# Mutating a minibinder against a Vairimorpha ceranae ricin B lectin domain protein

A phenylalanine on a loop, just past a proline, is the landmark of this site on the ricin B lectin domain-containing protein of Vairimorpha ceranae. The nearby strands carry more aromatic side chains, and a helical minibinder of 65 residues lies across them.

The target sequence, possibly one domain of the protein: MLLVYINFSLQFYIKHFYDNLYIGGKVDVSDYTPVEPEGITERGDFQIEYNKDGLLLIKPKFGNKTWDIGDEWTLTYWRRHGEPNQLFYFDYLGPFTYAIKNRGKCLEYNSSTKRYIASKCNYTANQRFAFIRTLDEERSRTF

The starting binder: MSDAERLERLLAAPEEELDALLEQVDDLERFVEFVDEVADTVPRAQVPVLVRVELKYEERAARRR

Structure prediction before any mutation:
């Protein structure tokens, strides 16, 4: 297993580009629990580890599981093992705006299922995410 | 020092030095605008450094509001 070394921890919230929802961050879950959208009060406070190649393990701060793209390309929480299906990377799309990728596919929010999947990259609104670290209530936008 | 030279220093610096280097930037807003203009040229492996620069600006700007 190739381990990802923490060079320096990045910590931020991940907001949907199109609506006022955030990617949620559950801290005490079993394997295969889906990652779900949340409002500002339950938004995930994500902490990442990355290596010199820019590959990332992503998990909620204080969470017991990490992000995992598993069966049918579904984003869930899973115990950390560091295999390619748990290694993400970012593509810059514009100021403060990124695609989140795994094995060449883009993370995509599906509002009908309220789930995230990795799918073919088309960079539409559902595949674009804003990284936010503001603690200012004005920057938190809406509640 | 030019914005390009500053970015080169950030991309070459050890991770633990990045915050200190960013604290030395007088006009962080202008520097972030430059970084965003050239972001497409930064290799994928260094994109986390770009994220860090942008988040530092957001953090500093939020303290002024």
């Amino acid at each position: 297993m190739l381990l990802v070394y923490i060079n320096f921890s990045l910590q931020f919230y991940i907001k949907h580009f199109y609506d006022n929802l955030y990617i949620g961050g559950k801290v005490d879950v079993s394997d295969y629990t889906p990652v779900e959208p949340e409002g500002i009060t339950e938004r995930g406070d994500f902490q990442i580890e990355y290596n010199k190649d820019g590959l990332l393990l992503i998990k909620p701060k204080f969470g017991n599981k990490t992000w995992d793209i598993g069966d049918e390309w579904t984003l869930t929480y899973w115990r950390r093992h560091g295999e390619p299906n748990q290694l993400f990377y970012f593509d810059y799309l514009g100021p403060f705006t990124y695609a989140i990728k795994n094995r060449g596919k883009c993370l995509e929010y599906n509002s009908s299922t309220k789930r995230y999947i990795a799918s073919k990259c088309n960079y539409t609104a559902n595949q674009r995410f804003a990284f936010i670290r503001t603690l200012d209530e004005e920057r938190s936008r809406t509640f | 020092m030019s914005d390009a030279e500053r970015l080169e220093r950030l991309l070459a610096a050890p991770e633990e030095e990045l915050d200190a280097l960013l604290e030395q930037v007088d006009d962080l807003e202008r520097f972030v605008e430059f970084v965003d203009e050239v972001a497409d040229t930064v290799p994928r492996a260094q994109v986390p450094v770009l994220v860090r620069v942008e988040l530092k600006y957001e953090e500093r700007a939020a303290r002024r509001r």

The structures here are computed rather than measured, so read every effect on binding as a prediction. Each design is made from, and compared with, the best one so far, called the baseline. Mutations are always in the binder.

## Arg52Lys and Glu58Arg

Both positions are on helix 4. Arg52 rests against target Phe8, while Glu58 contacts target Phe96, Ile132, Arg133 and Thr134 and hydrogen bonds to the Arg133 backbone. The pair is disfavored by the calculation.

Lys52 only grazes the target. Arg58 keeps Phe96 and forms a salt bridge with target Glu137, but loses the backbone bond. The new charge pair may not repay the lost contacts, though either mutation could be responsible.

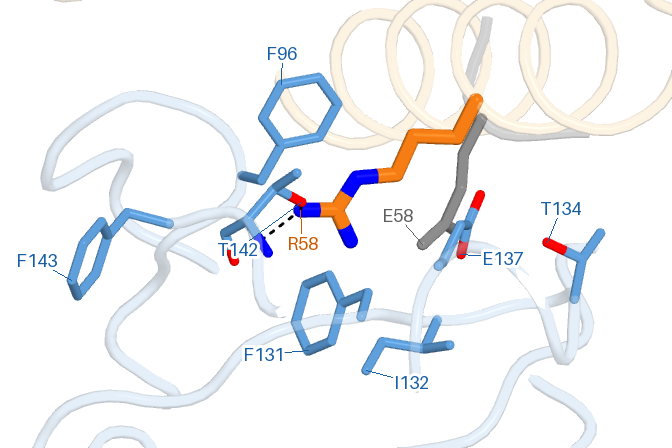
Glu58Arg near target Phe96 and Glu137, with the old side chain gray, the new one orange and target residues blue. These views use one predicted model apiece and draw its polar contacts as dashes; a bond that most other predictions lack is treated as absent in the text.

## Leu50Ser and Leu55Met

On helix 4, Leu50 brushes target Tyr98, and Leu55 sits against target Phe12, Phe131 and Ile132. The calculation strongly disfavors this design and finds no reliable binding pose. Methionine may fit the hydrophobic patch less well, or serine may weaken the helix.

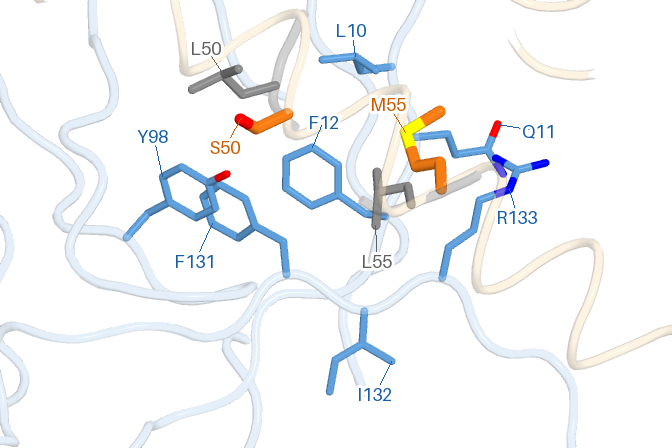
Leu50Ser and Leu55Met overlaid on the baseline pose, near target Phe12, Tyr98 and Phe131.

## Glu59His

Glu59, late in helix 4, makes only glancing contact with target Arg133. The calculation is essentially indifferent, and the baseline stays. His59 just reaches target Glu138, so one marginal contact seems to replace another.

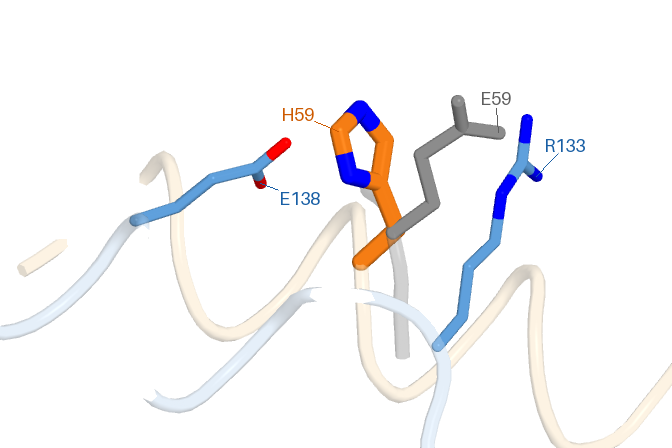
Glu59His beside target Arg133 and Glu138.

## Glu54Arg and Glu58Ala

Glu54, on helix 4, lies against target Phe96 and hydrogen bonds to its backbone and to target Tyr98. Glu58 also touches Phe96 and bonds to the target Arg133 backbone. Together the mutations are heavily disfavored, leaving no trustworthy pose. Arginine cannot accept hydrogen bonds as glutamate does, and alanine has no polar group, so lost bonds are a plausible cause.

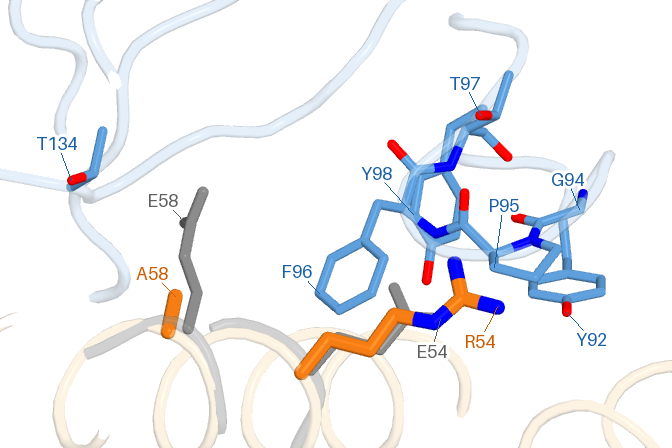
Glu54Arg and Glu58Ala overlaid on the baseline pose, near target Phe96, Tyr98 and Thr134.

## Asp19Arg

Asp19 sits on helix 2 and has no consistent contact with the target. Reversing its charge is strongly disfavored by the calculation, which can no longer place the binder with confidence. The interface contacts do not explain this.

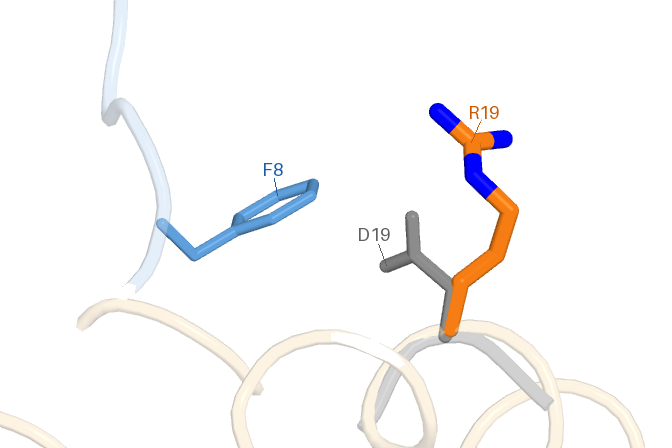
Asp19Arg overlaid on the baseline pose, with target Phe8.

## Arg44Ile

Arg44, early in helix 4, leans on target Tyr89. Isoleucine is disfavored by a wide margin, and no dependable complex emerges. A long, flexible cation can lie along an aromatic ring, which a shorter, branched side chain probably cannot imitate here.

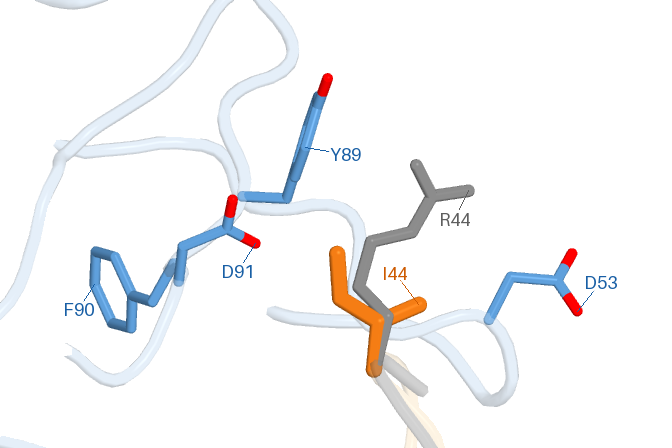
Arg44Ile overlaid on the baseline pose, near target Asp53 and Tyr89.

## Glu15Thr and Glu54Thr

Glu15, on helix 2, touches target Phe8 and hydrogen bonds to target Tyr50, while Glu54 bonds to target Phe96 and Tyr98. The calculation strongly disfavors the two threonines and leaves the pose uncertain. Threonine can hydrogen bond, but may be too short to reach these partners.

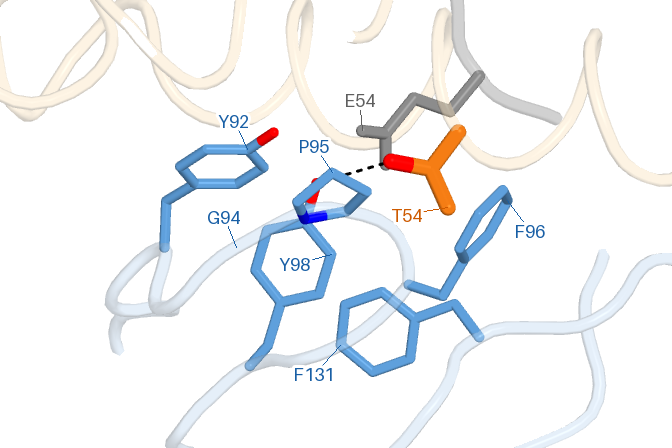
Glu54Thr among target Tyr92, Phe96 and Tyr98.

## Glu15Leu and Glu54Ser

The same glutamates, partners of target Tyr50 and Tyr98 respectively, now become leucine and serine. This design is also sharply disfavored, with no convincing pose. Every design that replaces Glu54 fares badly, which suggests that its hydrogen bonds matter, but each carries a second mutation too.

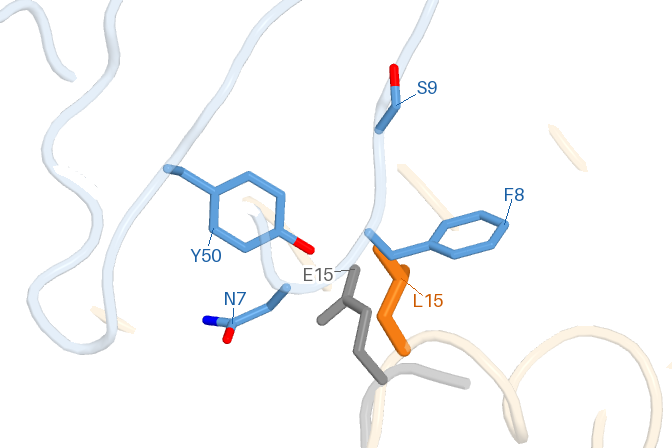
Glu15Leu overlaid on the baseline pose, near target Phe8, Ser9 and Tyr50.

## Ala45Val and Glu59Arg

Toward opposite ends of helix 4, Ala45 contacts target Asp53 and Glu59 skims target Arg133. The combination is strongly disfavored by the calculation, and the binder has no settled placement. Valine may suit the aspartate poorly, or Arg59 may repel Arg133; this design cannot separate the two.

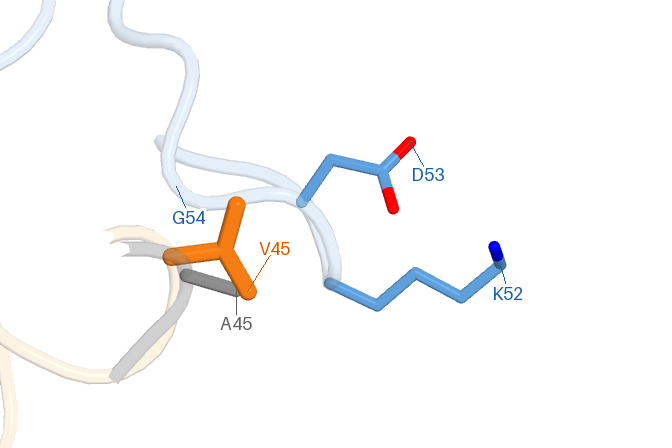
Ala45Val overlaid on the baseline pose, beside target Lys52, Asp53 and Gly54.

## Asp36His and Ala45Ser

Asp36, on helix 3, touches target Pro95 and uses its backbone to hydrogen bond to target Tyr92. Ala45 sits against target Asp53. The calculation favors this design, and both mutations enter the baseline.

His36 lies against target Tyr92, Pro95 and Phe96, and Ser45 keeps the Asp53 contact. Elsewhere, binder Arg52 trades target Phe8 for a bond to the target Ser9 backbone, and binder Arg65 is no longer close to the like charge of target Arg139. A histidine ring plausibly suits this ring-rich surface better than a carboxylate, although neither mutation is tested alone.

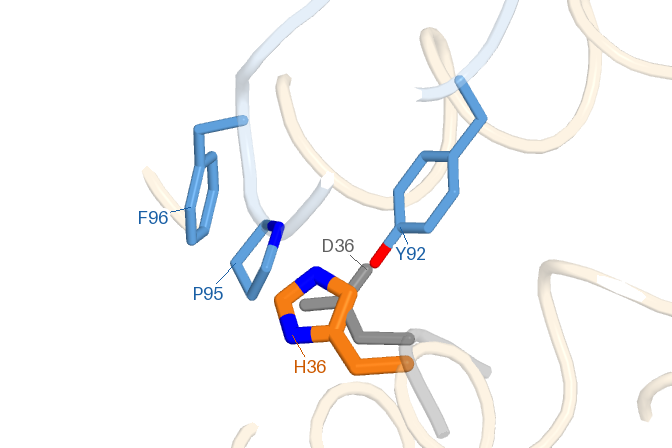
Asp36His with target Tyr92, Pro95 and Phe96.

## Asp40Tyr

Asp40, a turn further along helix 3, lightly touches target Tyr92. Tyrosine here is heavily disfavored, and no credible pose remains. The large ring may simply lack room, even with an aromatic neighbor on the target.

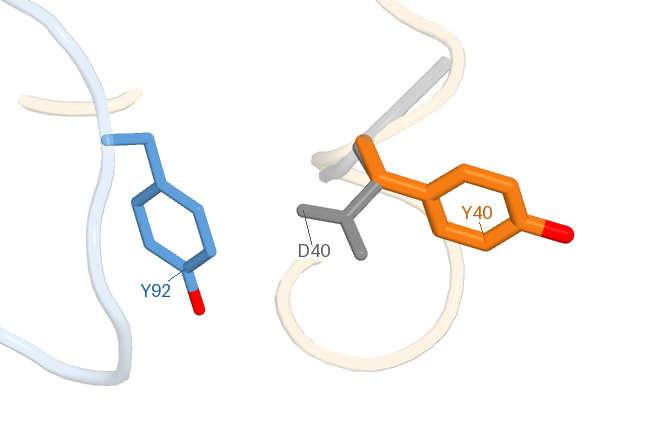
Asp40Tyr overlaid on the baseline pose, beside target Tyr92.

## Leu50Lys and Val51Ala

Leu50 grazes target Tyr92 and Tyr98, while Val51 nestles among target Leu10, Phe12, Phe90, Tyr98 and Phe131. The calculation disfavors the pair by a large margin and cannot dock it reliably. Alanine probably underfills the hydrophobic center. Losing Leu50 may also matter, as both designs with a polar residue there fare badly.

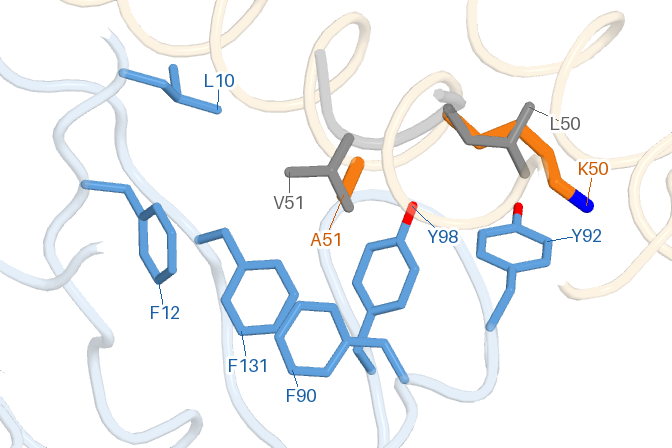
Leu50Lys and Val51Ala near target Phe12, Phe90, Tyr98 and Phe131.

## Glu15Gly and Val51Arg

Glu15 contacts target Phe8 and Tyr50, and Val51 faces the target's aromatic cluster. This design is strongly disfavored by the calculation. The binder adopts a different pose, in which neither new residue keeps a steady contact. A long, charged arginine likely cannot fit where valine sits, while glycine removes the Tyr50 bond and may loosen helix 2.

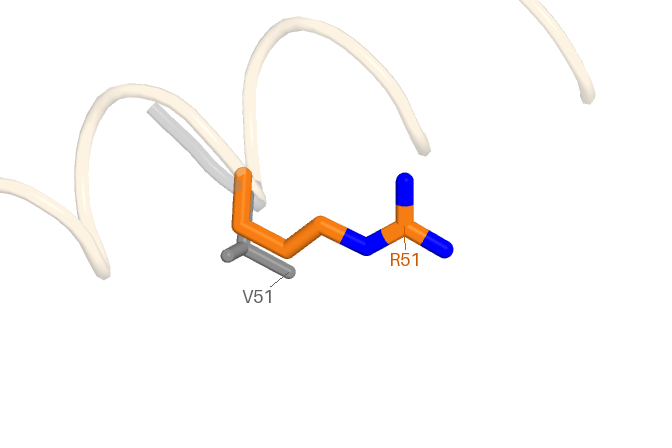
Val51Arg with the baseline binder superimposed on the variant and no target residues drawn.

## Ser45Thr

Ser45 rests against target Asp53. Threonine is neither favored nor disfavored, so serine stays. Thr45 makes the same contact, suggesting room for an extra methyl group. That makes branching alone an unlikely explanation for the earlier design containing Ala45Val.

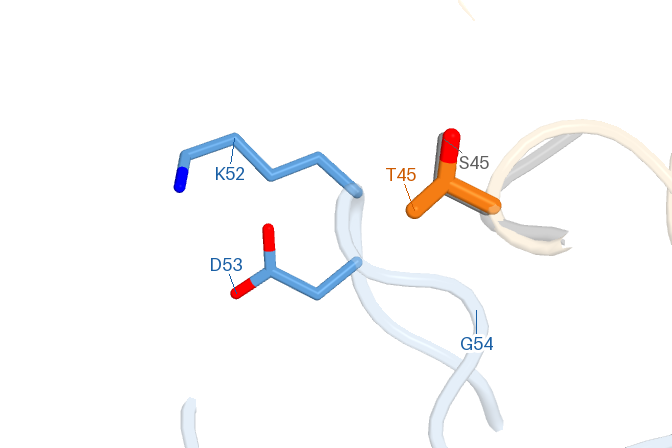
Ser45Thr beside target Lys52, Asp53 and Gly54.

## Glu58Gly and Ala61Pro

Glu58 touches target Phe96 and bonds to the target Arg133 backbone; Ala61, near the end of helix 4, has no regular target partner. The calculation sees little difference, and neither mutation is kept.

Gly58 barely reaches target Thr134, and Pro61 makes no steady contact. Binder Glu59 now leans on Arg133, perhaps compensating. Since glycine and proline usually destabilize helices, this end seems forgiving, which points further toward Glu54Arg as the problem in its pairing with Glu58Ala.

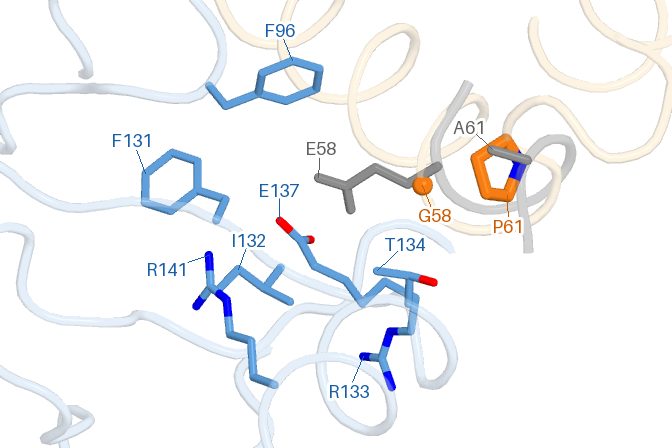
Glu58Gly and Ala61Pro near target Phe96, Arg133 and Thr134.

## Ser45Ala and Pro48Glu

Ser45, beside target Asp53, reverts to alanine, and Pro48, which lies against target Tyr50 from helix 4, becomes glutamate. The result is sharply disfavored, with no well-defined pose. Because the starting binder docks with Ala45, Pro48Glu is the likelier cause: it swaps a compact nonpolar ring for a charge next to an aromatic side chain.

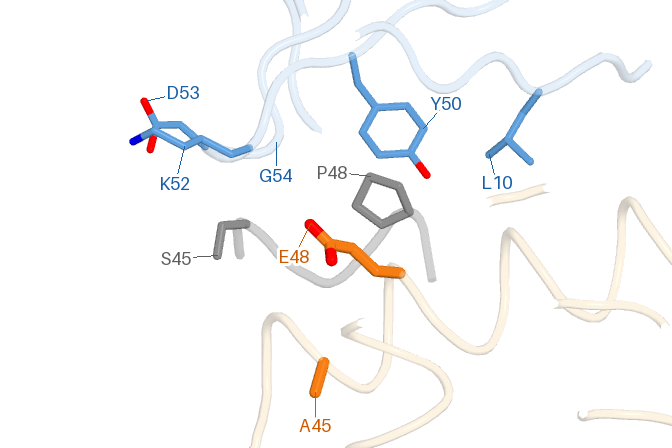
Ser45Ala and Pro48Glu overlaid on the baseline pose, near target Tyr50 and Asp53.

## Arg52Phe

In the baseline, Arg52 touches target Leu10 and hydrogen bonds to the target Ser9 backbone. Phenylalanine is favored by the calculation and is carried forward.

Phe52 settles against target Phe8 and Leu10. Binder Glu15 gains contact with target Ile6 and a bond to Ser9, while binder Val51 exchanges target Leu10 and Phe12 for Phe8, and binder His36 loses target Tyr92. The gain belongs to this single mutation, probably because a ring complements the hydrophobic loop better than a charged group does.

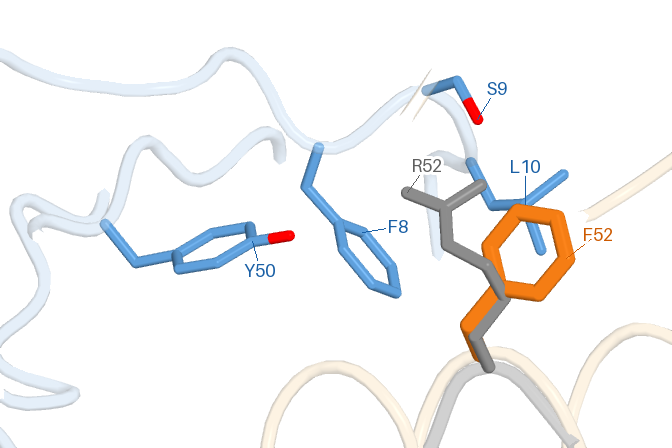
Arg52Phe with target Phe8, Ser9, Leu10 and Tyr50.

## Glu15Gln and Phe52Tyr

Glu15 now touches target Ile6 and Phe8 and bonds to target Ser9 and Tyr50, while Phe52 contacts target Phe8 and Leu10. The calculation rates this design about level with the baseline, which is retained.

Gln15 keeps Ile6 and Tyr50 but loses Phe8 and Ser9. Tyr52 preserves the ring contacts and makes its own bond to Serine 9 of the target, so the changes may offset each other.

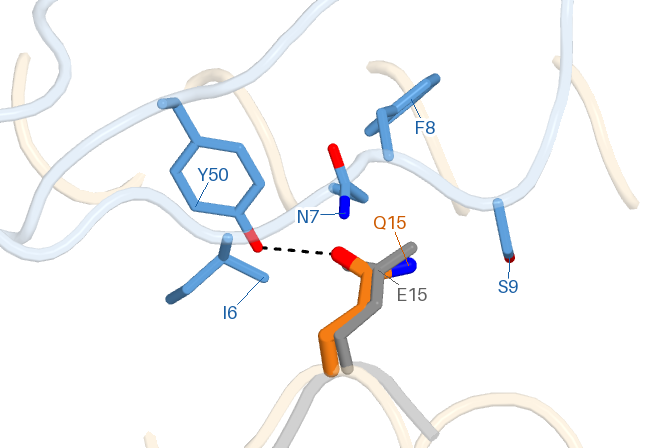
Glu15Gln near target Ile6, Phe8, Ser9 and Tyr50.

## Glu58Gln and Arg65Gln

In this baseline Glu58 only brushes target Phe96 and Thr134, and Arg65, at the binder's tail, has no lasting target contact. The calculation favors the two glutamines, and both are kept.

Gln58 lies against Phe96 and hydrogen bonds to the backbones of target Phe131 and Arg133, while Gln65 still has no steady partner. Binder His36 regains target Tyr92, and binder Arg44 bonds to the target Asp53 backbone. An amide both donates and accepts hydrogen bonds, which may suit the exposed backbone facing Gln58, though a contribution from Arg65Gln cannot be excluded.

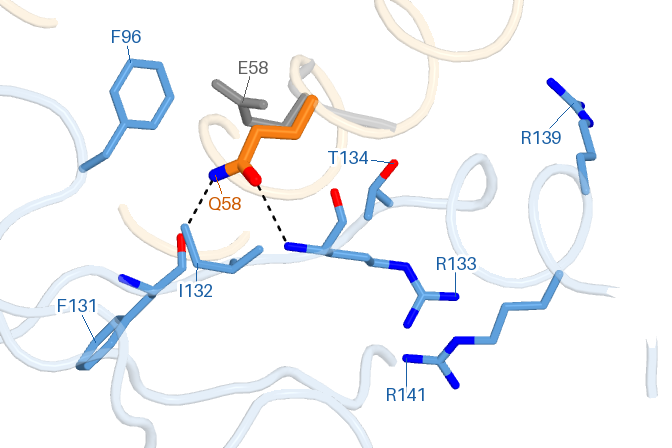
Glu58Gln with target Phe96, Phe131 and Arg133.

## Asp36His, Ala45Ser, Arg52Phe, Glu58Gln and Arg65Gln together

The best design carries these five mutations. It is strongly favored by the calculation over the starting binder, and its interface is predicted with confidence.

Its sequence: MSDAERLERLLAAPEEELDALLEQVDDLERFVEFVHEVADTVPRSQVPVLVFVELKYQERAARRQ

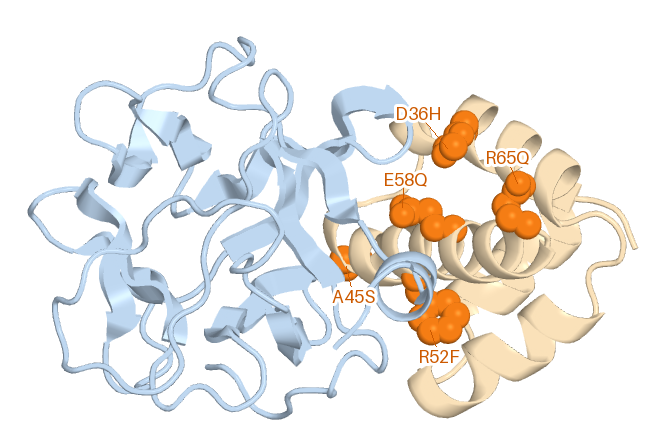
The whole final complex, with the target pale blue, the binder pale orange and side chains that differ from the start as orange spheres.

So what does this target want? The predictions favor a hydrophobic face on binder helix 4, with Val47, Pro48, Val51 and Leu55 covering the target's aromatic patch and an aromatic residue at position 52 meeting target Phe8 and Leu10. On helix 3, they favor histidine at 36 beside target Tyr92, Pro95 and Phe96, at least in company with a small polar residue at binder position 45.

Around that center, the predictions favor long polar side chains: Glu54 for target Phe96 and Tyr98, glutamate or possibly glutamine at 15 for target Tyr50, and Arg44 for target Tyr89. Position 58 is more tolerant, with glutamine reaching the target backbone in the best design.

The changes to avoid are charge at binder positions 48, 50 or 51, a smaller residue at 51, and replacement of Leu50, Glu54 or Leu55, although that evidence all comes from paired mutations. Asp19Arg, Asp40Tyr and Arg44Ile each sharply weaken predicted binding alone, so even a position with little target contact may not be free to change.